Interviewer: What is the target, and where does the binder sit on it?

Designer: It is a LAGLIDADG homing endonuclease domain-containing protein from the mushroom family Agaricaceae. The site is mostly helical, with hydrophobic side chains interspersed with polar and positively charged ones. All structures and effects here are computed predictions, and none has been confirmed by experiment.

Interviewer: The target sequence is: MEHTKTELFNFADSARNKNSPNPSINLGVPPFTHEFPCVPKDVWRYLGIMFDRNLTFRDHVKFYSTKSVSAVRCMKSLGNSNRGLTPKQKRLLYISCIQPIATFGLCCWYKPGTRAFKSNIKMLRLTHNQGARWITGAF

The starting design, a 66-residue minibinder, is: GPPFDETIDSLDDMREATALTRRFFGDGEDVLRMLILLHEDAAARNPDKRDDFLAEAQALADEINQ

Backbone model:
């Protein structure tokens, strides 16, 4: 969509890390909108990344982990209606569609050894566990 | 299993993942760009298949430019 490309171009000049993945590409996300910081002062968005005042990224990771769990649940309903996907096909969808949502912005929040990182990685493990249950057919 | 280290490393599996992803999420530019990144990541991990992964990523990029 042209609007999304224009916003990505405008934001790329103000982002400080030009080597980061294209953070605007999110599976199933509508065209990105620029929101000027009229949102809560502790959290603001830039190129789909949610920055908090202390740069813990807890709100960012929570938002995208929740979104990825929702995507897993959506996939479960499609499996039933399509007479089921094979475990291999579920794994391929998980890798291509769920992991990118859950790990979006990893280059910004991947700081091993911090307390925030330990909390953030636990949250992503919940997404992984839900995906593994879906792929194997376990609860 | 280890968290977040699942990968797609064969061309056949990548083609299947691409087809499944497009079937469930459509052919929007955001989807195609995500698939391009997935192919580029596989190319970096698999030097022996690098050109093949990048050729398929280029086909997706060409589709965006249509």
């Amino acid at each position: 969509m042209e609007h999304t490309k224009t916003e990505l171009f405008n934001f790329a000049d103000s982002a400080r890390n030009k080597n980061s993945p294209n953070p605007s590409i999110n599976l199933g996300v509508p065209p990105f909108t620029h929101e000027f910081p009229c949102v809560p002062k502790d959290v603001w968005r830039y190129l789909g990344i949610m920055f908090d005042r202390n740069l813990t990224f807890r709100d960012h990771v929570k938002f995208y982990s929740t979104k990825s769990v929702s995507a897993v649940r959506c996939m479960k309903s499609l499996g039933n209606s399509n007479r089921g996907l094979t475990p291999k096909q579920k794994r391929l969808l998980y890798i291509s569609c769920i992991q990118p949502i859950a790990t979006f912005g990893l280059c910004c929040w991947y700081k091993p050894g911090t307390r925030a990182f330990k909390s953030n990685i636990k949250m992503l493990r919940l997404t992984h566990n839900q995906g593994a249950r879906w792929i194997t057919g376990a609860f | 299993g280890p968290p977040f280290d699942e990968t797609i490393d064969s061309l056949d599996d990548m083609r299947e993942a691409t087809a499944l992803t497009r079937r469930f999420f459509g052919d929007g530019e955001d989807v195609l760009r995500m698939l391009i990144l997935l192919h580029e990541d596989a190319a970096a991990r698999n030097p022996d298949k690098r050109d093949d992964f990048l050729a398929e990523a280029q086909a997706l990029a060409d589709e965006i430019n249509q």

What happens with the binder mutation Leu20Asn?

Designer: That candidate is expected to be a much weaker binder. Leu20, in the binder's first helix, rests against the target's Gln89 and Leu93. With asparagine there is no reliable placement of the binder, so I can only infer that a smaller, polar side chain covers that surface poorly.

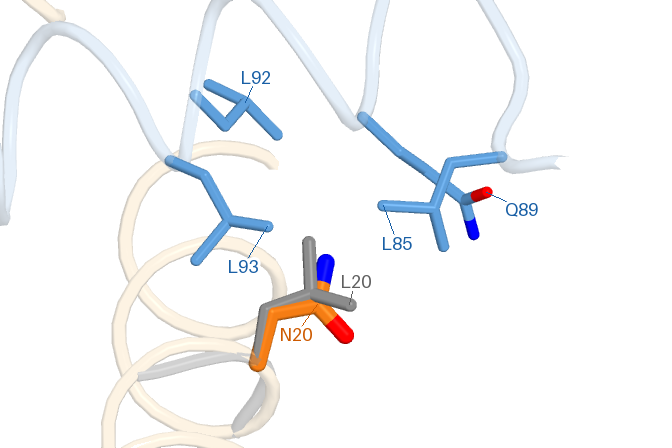
Leu20Asn laid onto the template's pose near target Gln89, Leu92 and Leu93, with the old side chain gray, the new one orange and target residues blue. The close-ups each come from a single predicted structure, whose polar contacts are dashed; the description keeps to bonds found in a majority of the models.

Interviewer: And Leu20Lys?

Designer: Again a much weaker binder is expected, and the pose is uncertain. Lysine has a long carbon chain, but it probably brings a charge to where leucine meets the target's hydrophobic Leu93.

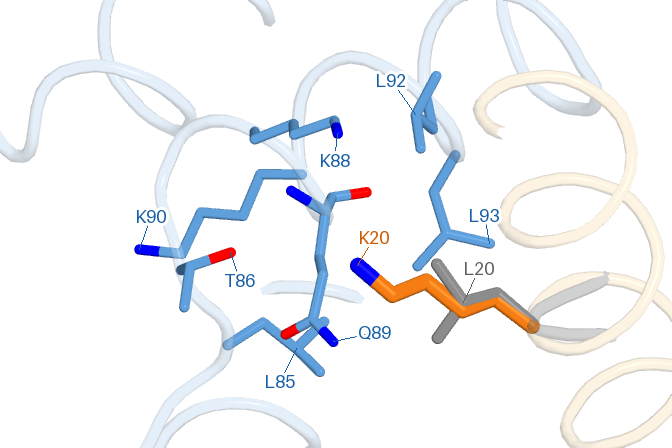
Leu20Lys laid onto the template's pose near target Lys88, Gln89, Leu92 and Leu93.

Interviewer: What about Phe4Tyr, Glu16Lys and Phe25Leu together?

Designer: Predicted binding is far weaker. In the template, Phe4 in the binder's opening loop lies against the target's Ile121, Leu124 and Arg125. Glu16 hydrogen-bonds to target Gln89 and touches Leu92, while Phe25 meets Met75 and Cys97. The candidate has no dependable pose. Reversing a charge near the target's Lys88 could be costly, but no mutation is isolated.

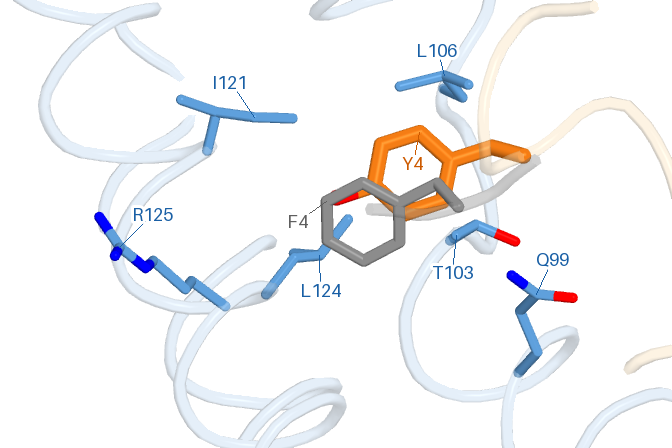
Phe4Tyr with target Leu106, Ile121, Leu124 and Arg125.

Interviewer: Suppose Phe4Tyr is paired with Phe25Ile.

Designer: This is expected to be a stronger binder, and it becomes the template. The pose shifts. Tyr4 keeps the target's Ile121 and Leu124, trades Arg125 for Leu106 and Tyr110, and hydrogen-bonds to Tyr110. Ile25 keeps Cys97 but leaves Met75, and the binder's Pro3 gains Leu124 and His128. The credit is shared, though tyrosine alone seems unlikely to explain the previous result.

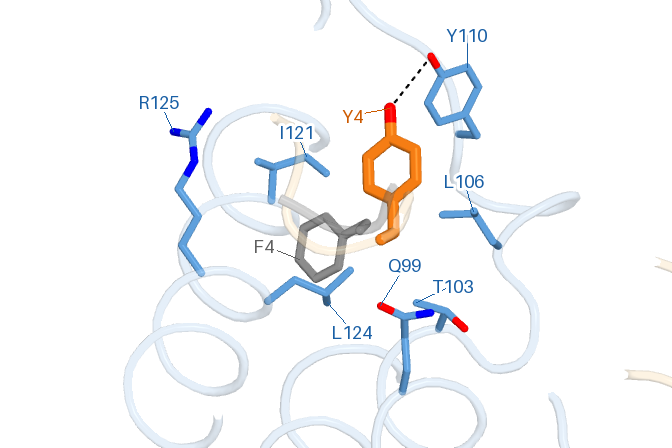
Phe4Tyr with target Leu106, Tyr110, Ile121 and Leu124.

Interviewer: What does Thr21Val do?

Designer: It gives what is expected to be a stronger binder, so it is carried forward. Thr21, in the first helix, hydrogen-bonds to the target's Ser96 and touches Cys97. Valine, similar in shape but without the hydroxyl, only grazes those two and Leu93. In the binder's loop, Pro2 gains target Leu106 and Tyr110, Tyr4 regains Arg125, and Pro3 loses contacts. A nonpolar group may suit this spot, but the local contacts don't explain the gain.

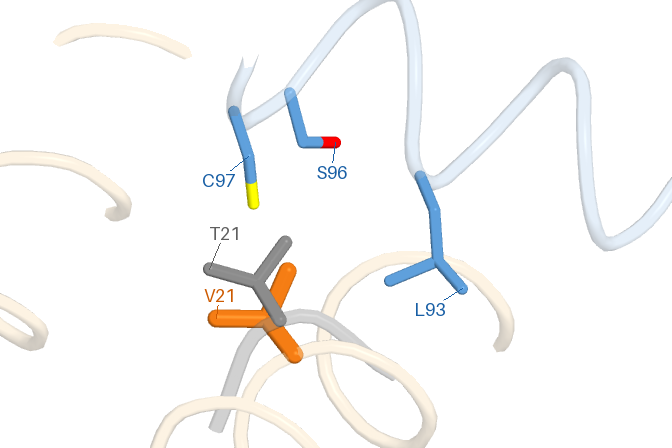
Thr21Val with target Leu93, Ser96 and Cys97.

Interviewer: How about Glu6Leu with Leu20Asp?

Designer: Expect a far weaker binder, with no trustworthy pose. The template's Glu6, in the loop, forms a salt bridge with the target's Arg91, touches Ile95 and makes a backbone hydrogen bond to Gln99. Leucine cannot form that bridge, and aspartate puts a charge where Leu20 now covers Gln89, Leu92 and Leu93. Either could hurt.

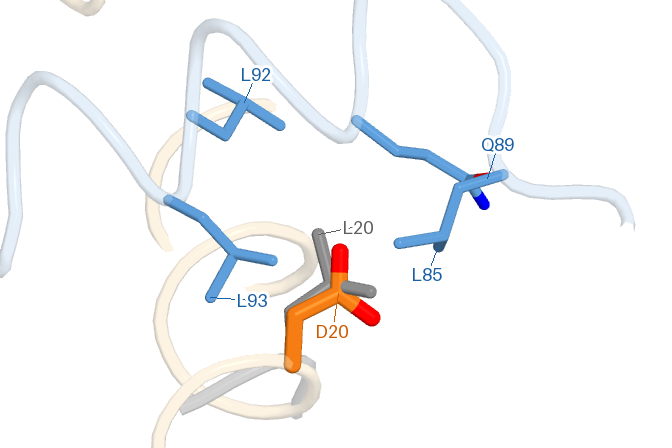
Leu20Asp laid onto the template's pose near target Gln89, Leu92 and Leu93.

Interviewer: And Ala17Leu with Leu20Phe?

Designer: This pair is also expected to bind much more weakly. The binder's Ala17 and Leu20 lie a helical turn apart, both against the target's Leu92, and the candidate cannot be placed with confidence. Both replacements are hydrophobic but larger, so crowding is a plausible cause.

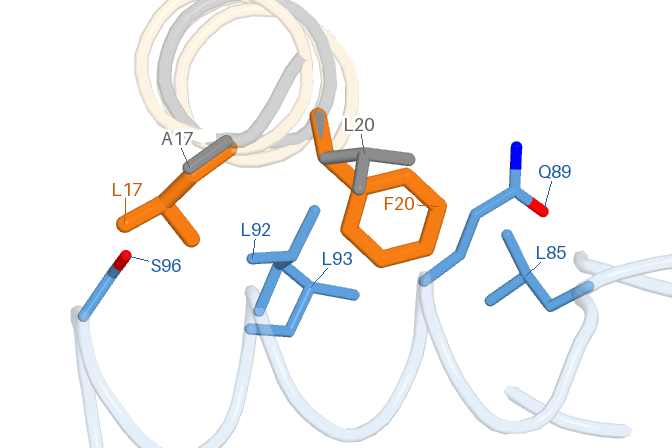
Leu20Phe and Ala17Leu laid onto the template's pose near target Gln89, Leu92, Leu93 and Ser96.

Interviewer: What comes of Phe24Leu, Arg33Glu and Leu37Ala?

Designer: A much weaker binder is the expectation. The pose shifts, and position 24 in the first helix moves from the target's Leu85 to Leu93. In the second helix, Glu33 gains a salt bridge with target Arg16, where arginine had no steady partner, and position 37 has none either way. The binder's Pro3 gains His128, but Pro2 loses Leu106 and Tyr110, and Tyr4 loses Arg125. A new salt bridge evidently need not mean a better interface.

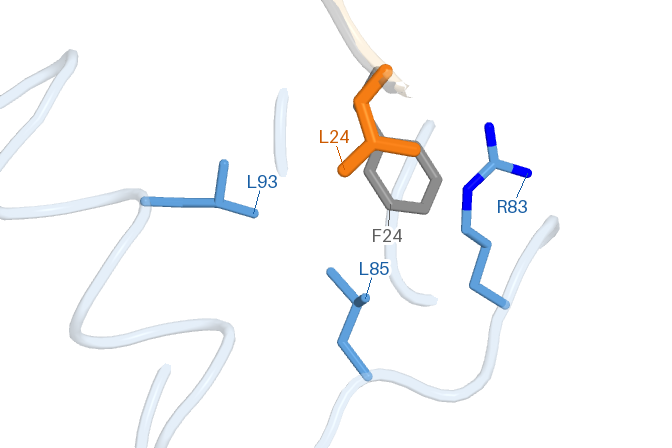
Phe24Leu, with the old binder laid onto the new pose, near target Arg83, Leu85 and Leu93.

Interviewer: What about Ile8Val alone?

Designer: It is expected to be a much weaker binder. Valine, in the loop before the first helix, touches the target's Leu92 and Ile95 just as isoleucine does, though the binder's Ile25 loses Cys97. The contacts hardly account for so large a drop. Perhaps isoleucine's extra carbon fills space that helps seat the helix.

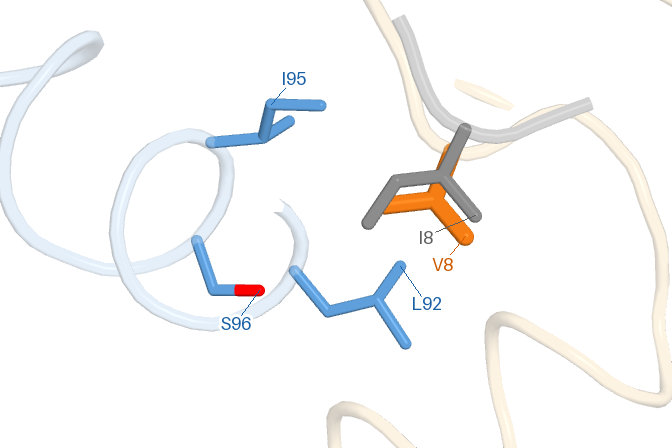
Ile8Val with target Leu92, Ile95 and Ser96.

Interviewer: And Tyr4Asn?

Designer: The prediction is a weaker binder. The template's Tyr4 spans the target's Ile121, Leu124, Arg125 and His128, and hydrogen-bonds to Arg125. Asparagine keeps only Leu124 and His128, and the binder's Pro2 loses Leu106. This patch seems to favor a broad ring.

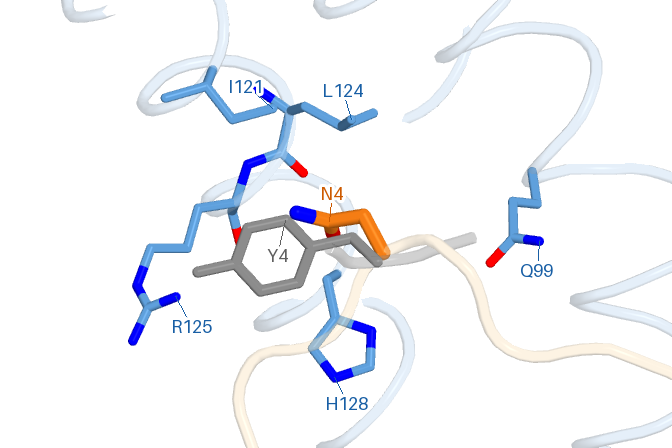
Tyr4Asn with target Ile121, Leu124, Arg125 and His128.

Interviewer: How does Glu6Asp with Thr7Tyr fare?

Designer: Expected binding is about the same, so the template stays. Asp6 preserves the salt bridge to the target's Arg91 and the contacts with Ile95 and Gln99. Thr7 only brushes Arg91 and Ile95, while Tyr7 hydrogen-bonds to Arg91 through the backbone. The binder's Pro2 loses Leu106. The shorter acid appears adequate, at least in this pairing.

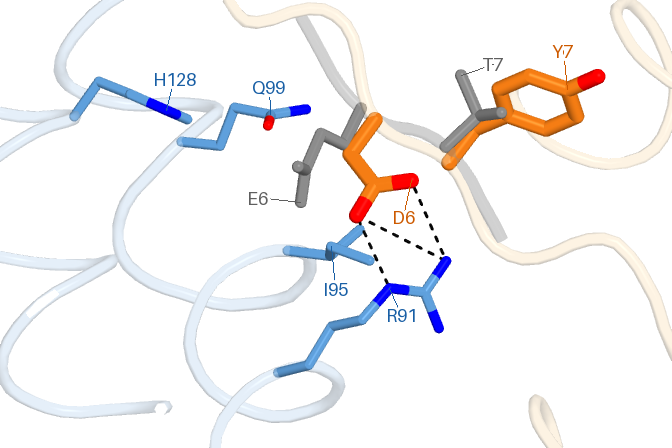
Glu6Asp and Thr7Tyr with target Arg91, Ile95 and Gln99.

Interviewer: What of Glu6Leu, Ala17Val and Leu38His?

Designer: Together they are expected to make a weaker binder. Leu6 keeps the target's Ile95 and Gln99 but gives up the Arg91 salt bridge. Val17 still meets Leu92, and His38, in the second helix, keeps leucine's contact with Ser96 and adds a hydrogen bond to its backbone. The binder's Pro2 and Tyr4 also lose contacts. The missing bridge is a reasonable suspect, though it isn't isolated.

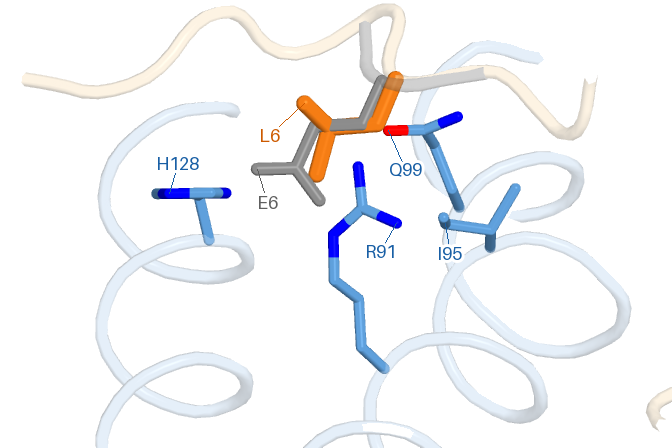
Glu6Leu with target Arg91, Ile95 and Gln99.

Interviewer: And Pro2Leu with Tyr4Arg?

Designer: That candidate is expected to be a far weaker binder. Leu2 holds the target's Tyr110 but not Leu106, and Arg4 keeps none of tyrosine's contacts. Repulsion from target Arg125 may contribute, as may a floppier loop without the proline.

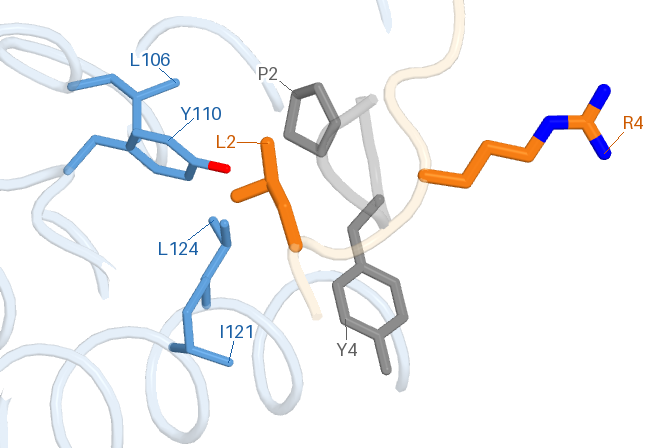
Tyr4Arg and Pro2Leu, with the old binder laid onto the new pose, near target Leu106, Tyr110, Ile121 and Leu124.

Interviewer: What happens with Asp5Ile, Phe24Tyr and Leu37Ala?

Designer: A stronger binder is expected, and this becomes the template. Asp5 in the loop only skims the target's Gln99 and Leu106, whereas isoleucine settles against Thr103 and Leu124. Tyr24 stays on Leu85, and position 37 still has no steady partner. The added hydrophobic contact is the most visible change, but it cannot be given sole credit.

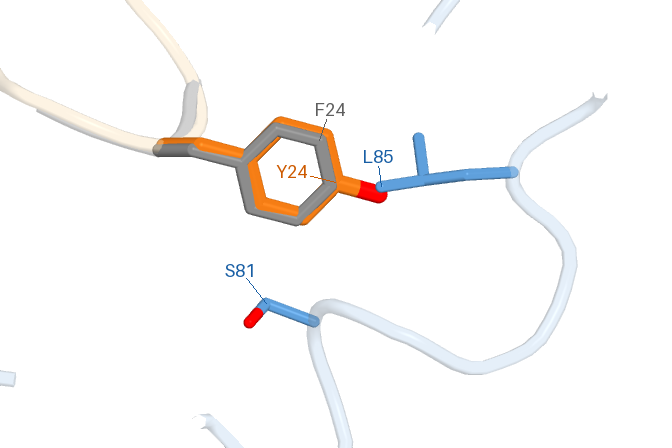
Phe24Tyr, with the old binder laid onto the new pose, near target Ser81 and Leu85.

Interviewer: What about Ala17Arg with Ala37Leu?

Designer: They are expected to yield a much weaker binder. Arg17 keeps alanine's contact with the target's Leu92 and adds a hydrogen bond to Ser96, but the pose shifts and the binder's Thr7 loses its backbone hydrogen bond to Arg91. Leu37 makes no lasting contact and was present in earlier templates, so I suspect arginine's bulk.

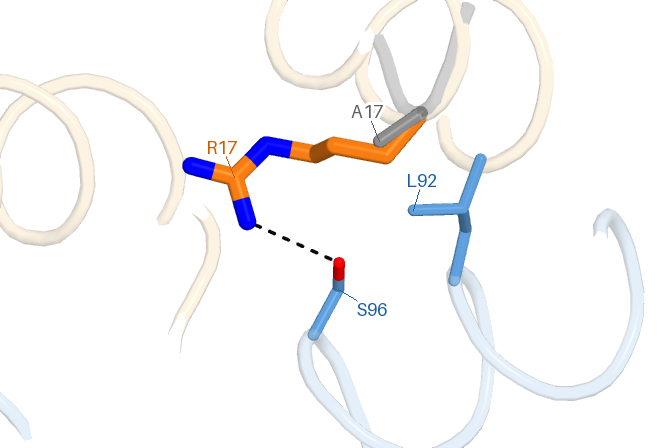
Ala17Arg with target Leu92 and Ser96.

Interviewer: And Tyr4Gln with Ala37Tyr?

Designer: Weaker binding is predicted. Gln4 only grazes the target's Gln99 and His128, giving up the ring's broad coverage, and Tyr37 finds no steady partner. The loop rearranges: the binder's Gly1 and Pro3 reach Arg125, and Pro3 gains Leu124, but both prolines leave Tyr110 and Ile5 leaves Leu124. That fits the other losses of the ring at position 4.

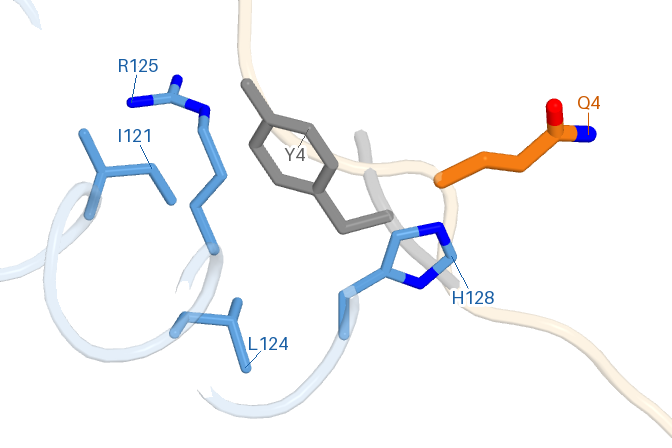
Tyr4Gln with target Ile121, Leu124, Arg125 and His128.

Interviewer: Which design is best overall?

Designer: The one carrying Phe4Tyr, Asp5Ile, Thr21Val, Phe24Tyr, Phe25Ile and Leu37Ala. It is expected to be a much stronger binder than the start, and its interface is predicted with confidence.

Its sequence is: GPPYIETIDSLDDMREATALVRRYIGDGEDVLRMLIALHEDAAARNPDKRDDFLAEAQALADEINQ

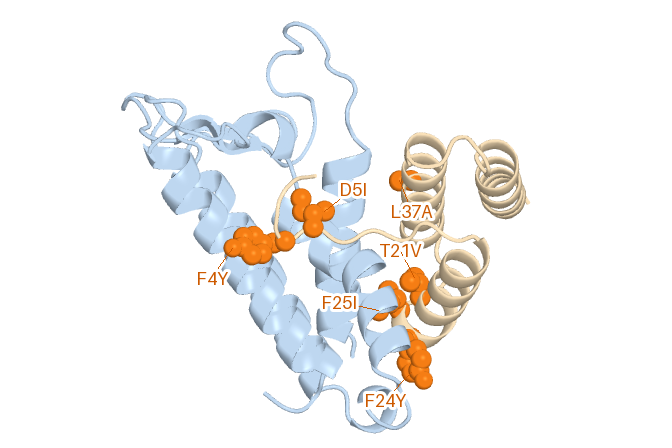
The whole final complex, with the target pale blue, the binder pale orange and side chains that differ from the start as orange spheres.

Interviewer: So what does this target want from a binder?

Designer: The predictions favor a loop and a helix that cover its hydrophobic surface closely. In the binder's loop, that means an aromatic ring at 4 against target Ile121, Leu124, Arg125 and His128, an acid at 6 for Arg91, and isoleucine at 8 against Leu92 and Ile95. Pro2 and Pro3 meet Tyr110, and Ile5 adds Thr103 and Leu124.

Along the first helix, they favor a small residue at 17 over the target's Leu92, leucine at 20 over Gln89, Leu92 and Leu93, valine at 21 and isoleucine at 25 near Cys97, and a ring at 24 on Leu85. The binder's Asp13 and Glu16 pair with Lys88 in the final model, and Leu38 from the second helix rests on Ser96.

The predictions disfavor polar or charged side chains at 20, dropping the ring at 4 and shortening Ile8. Less certainly, since these came with other mutations, they disfavor bulk at 17 or 20 and losing the acid at 6 or 16. An extra hydrogen bond or salt bridge does not appear to make up for disturbed packing.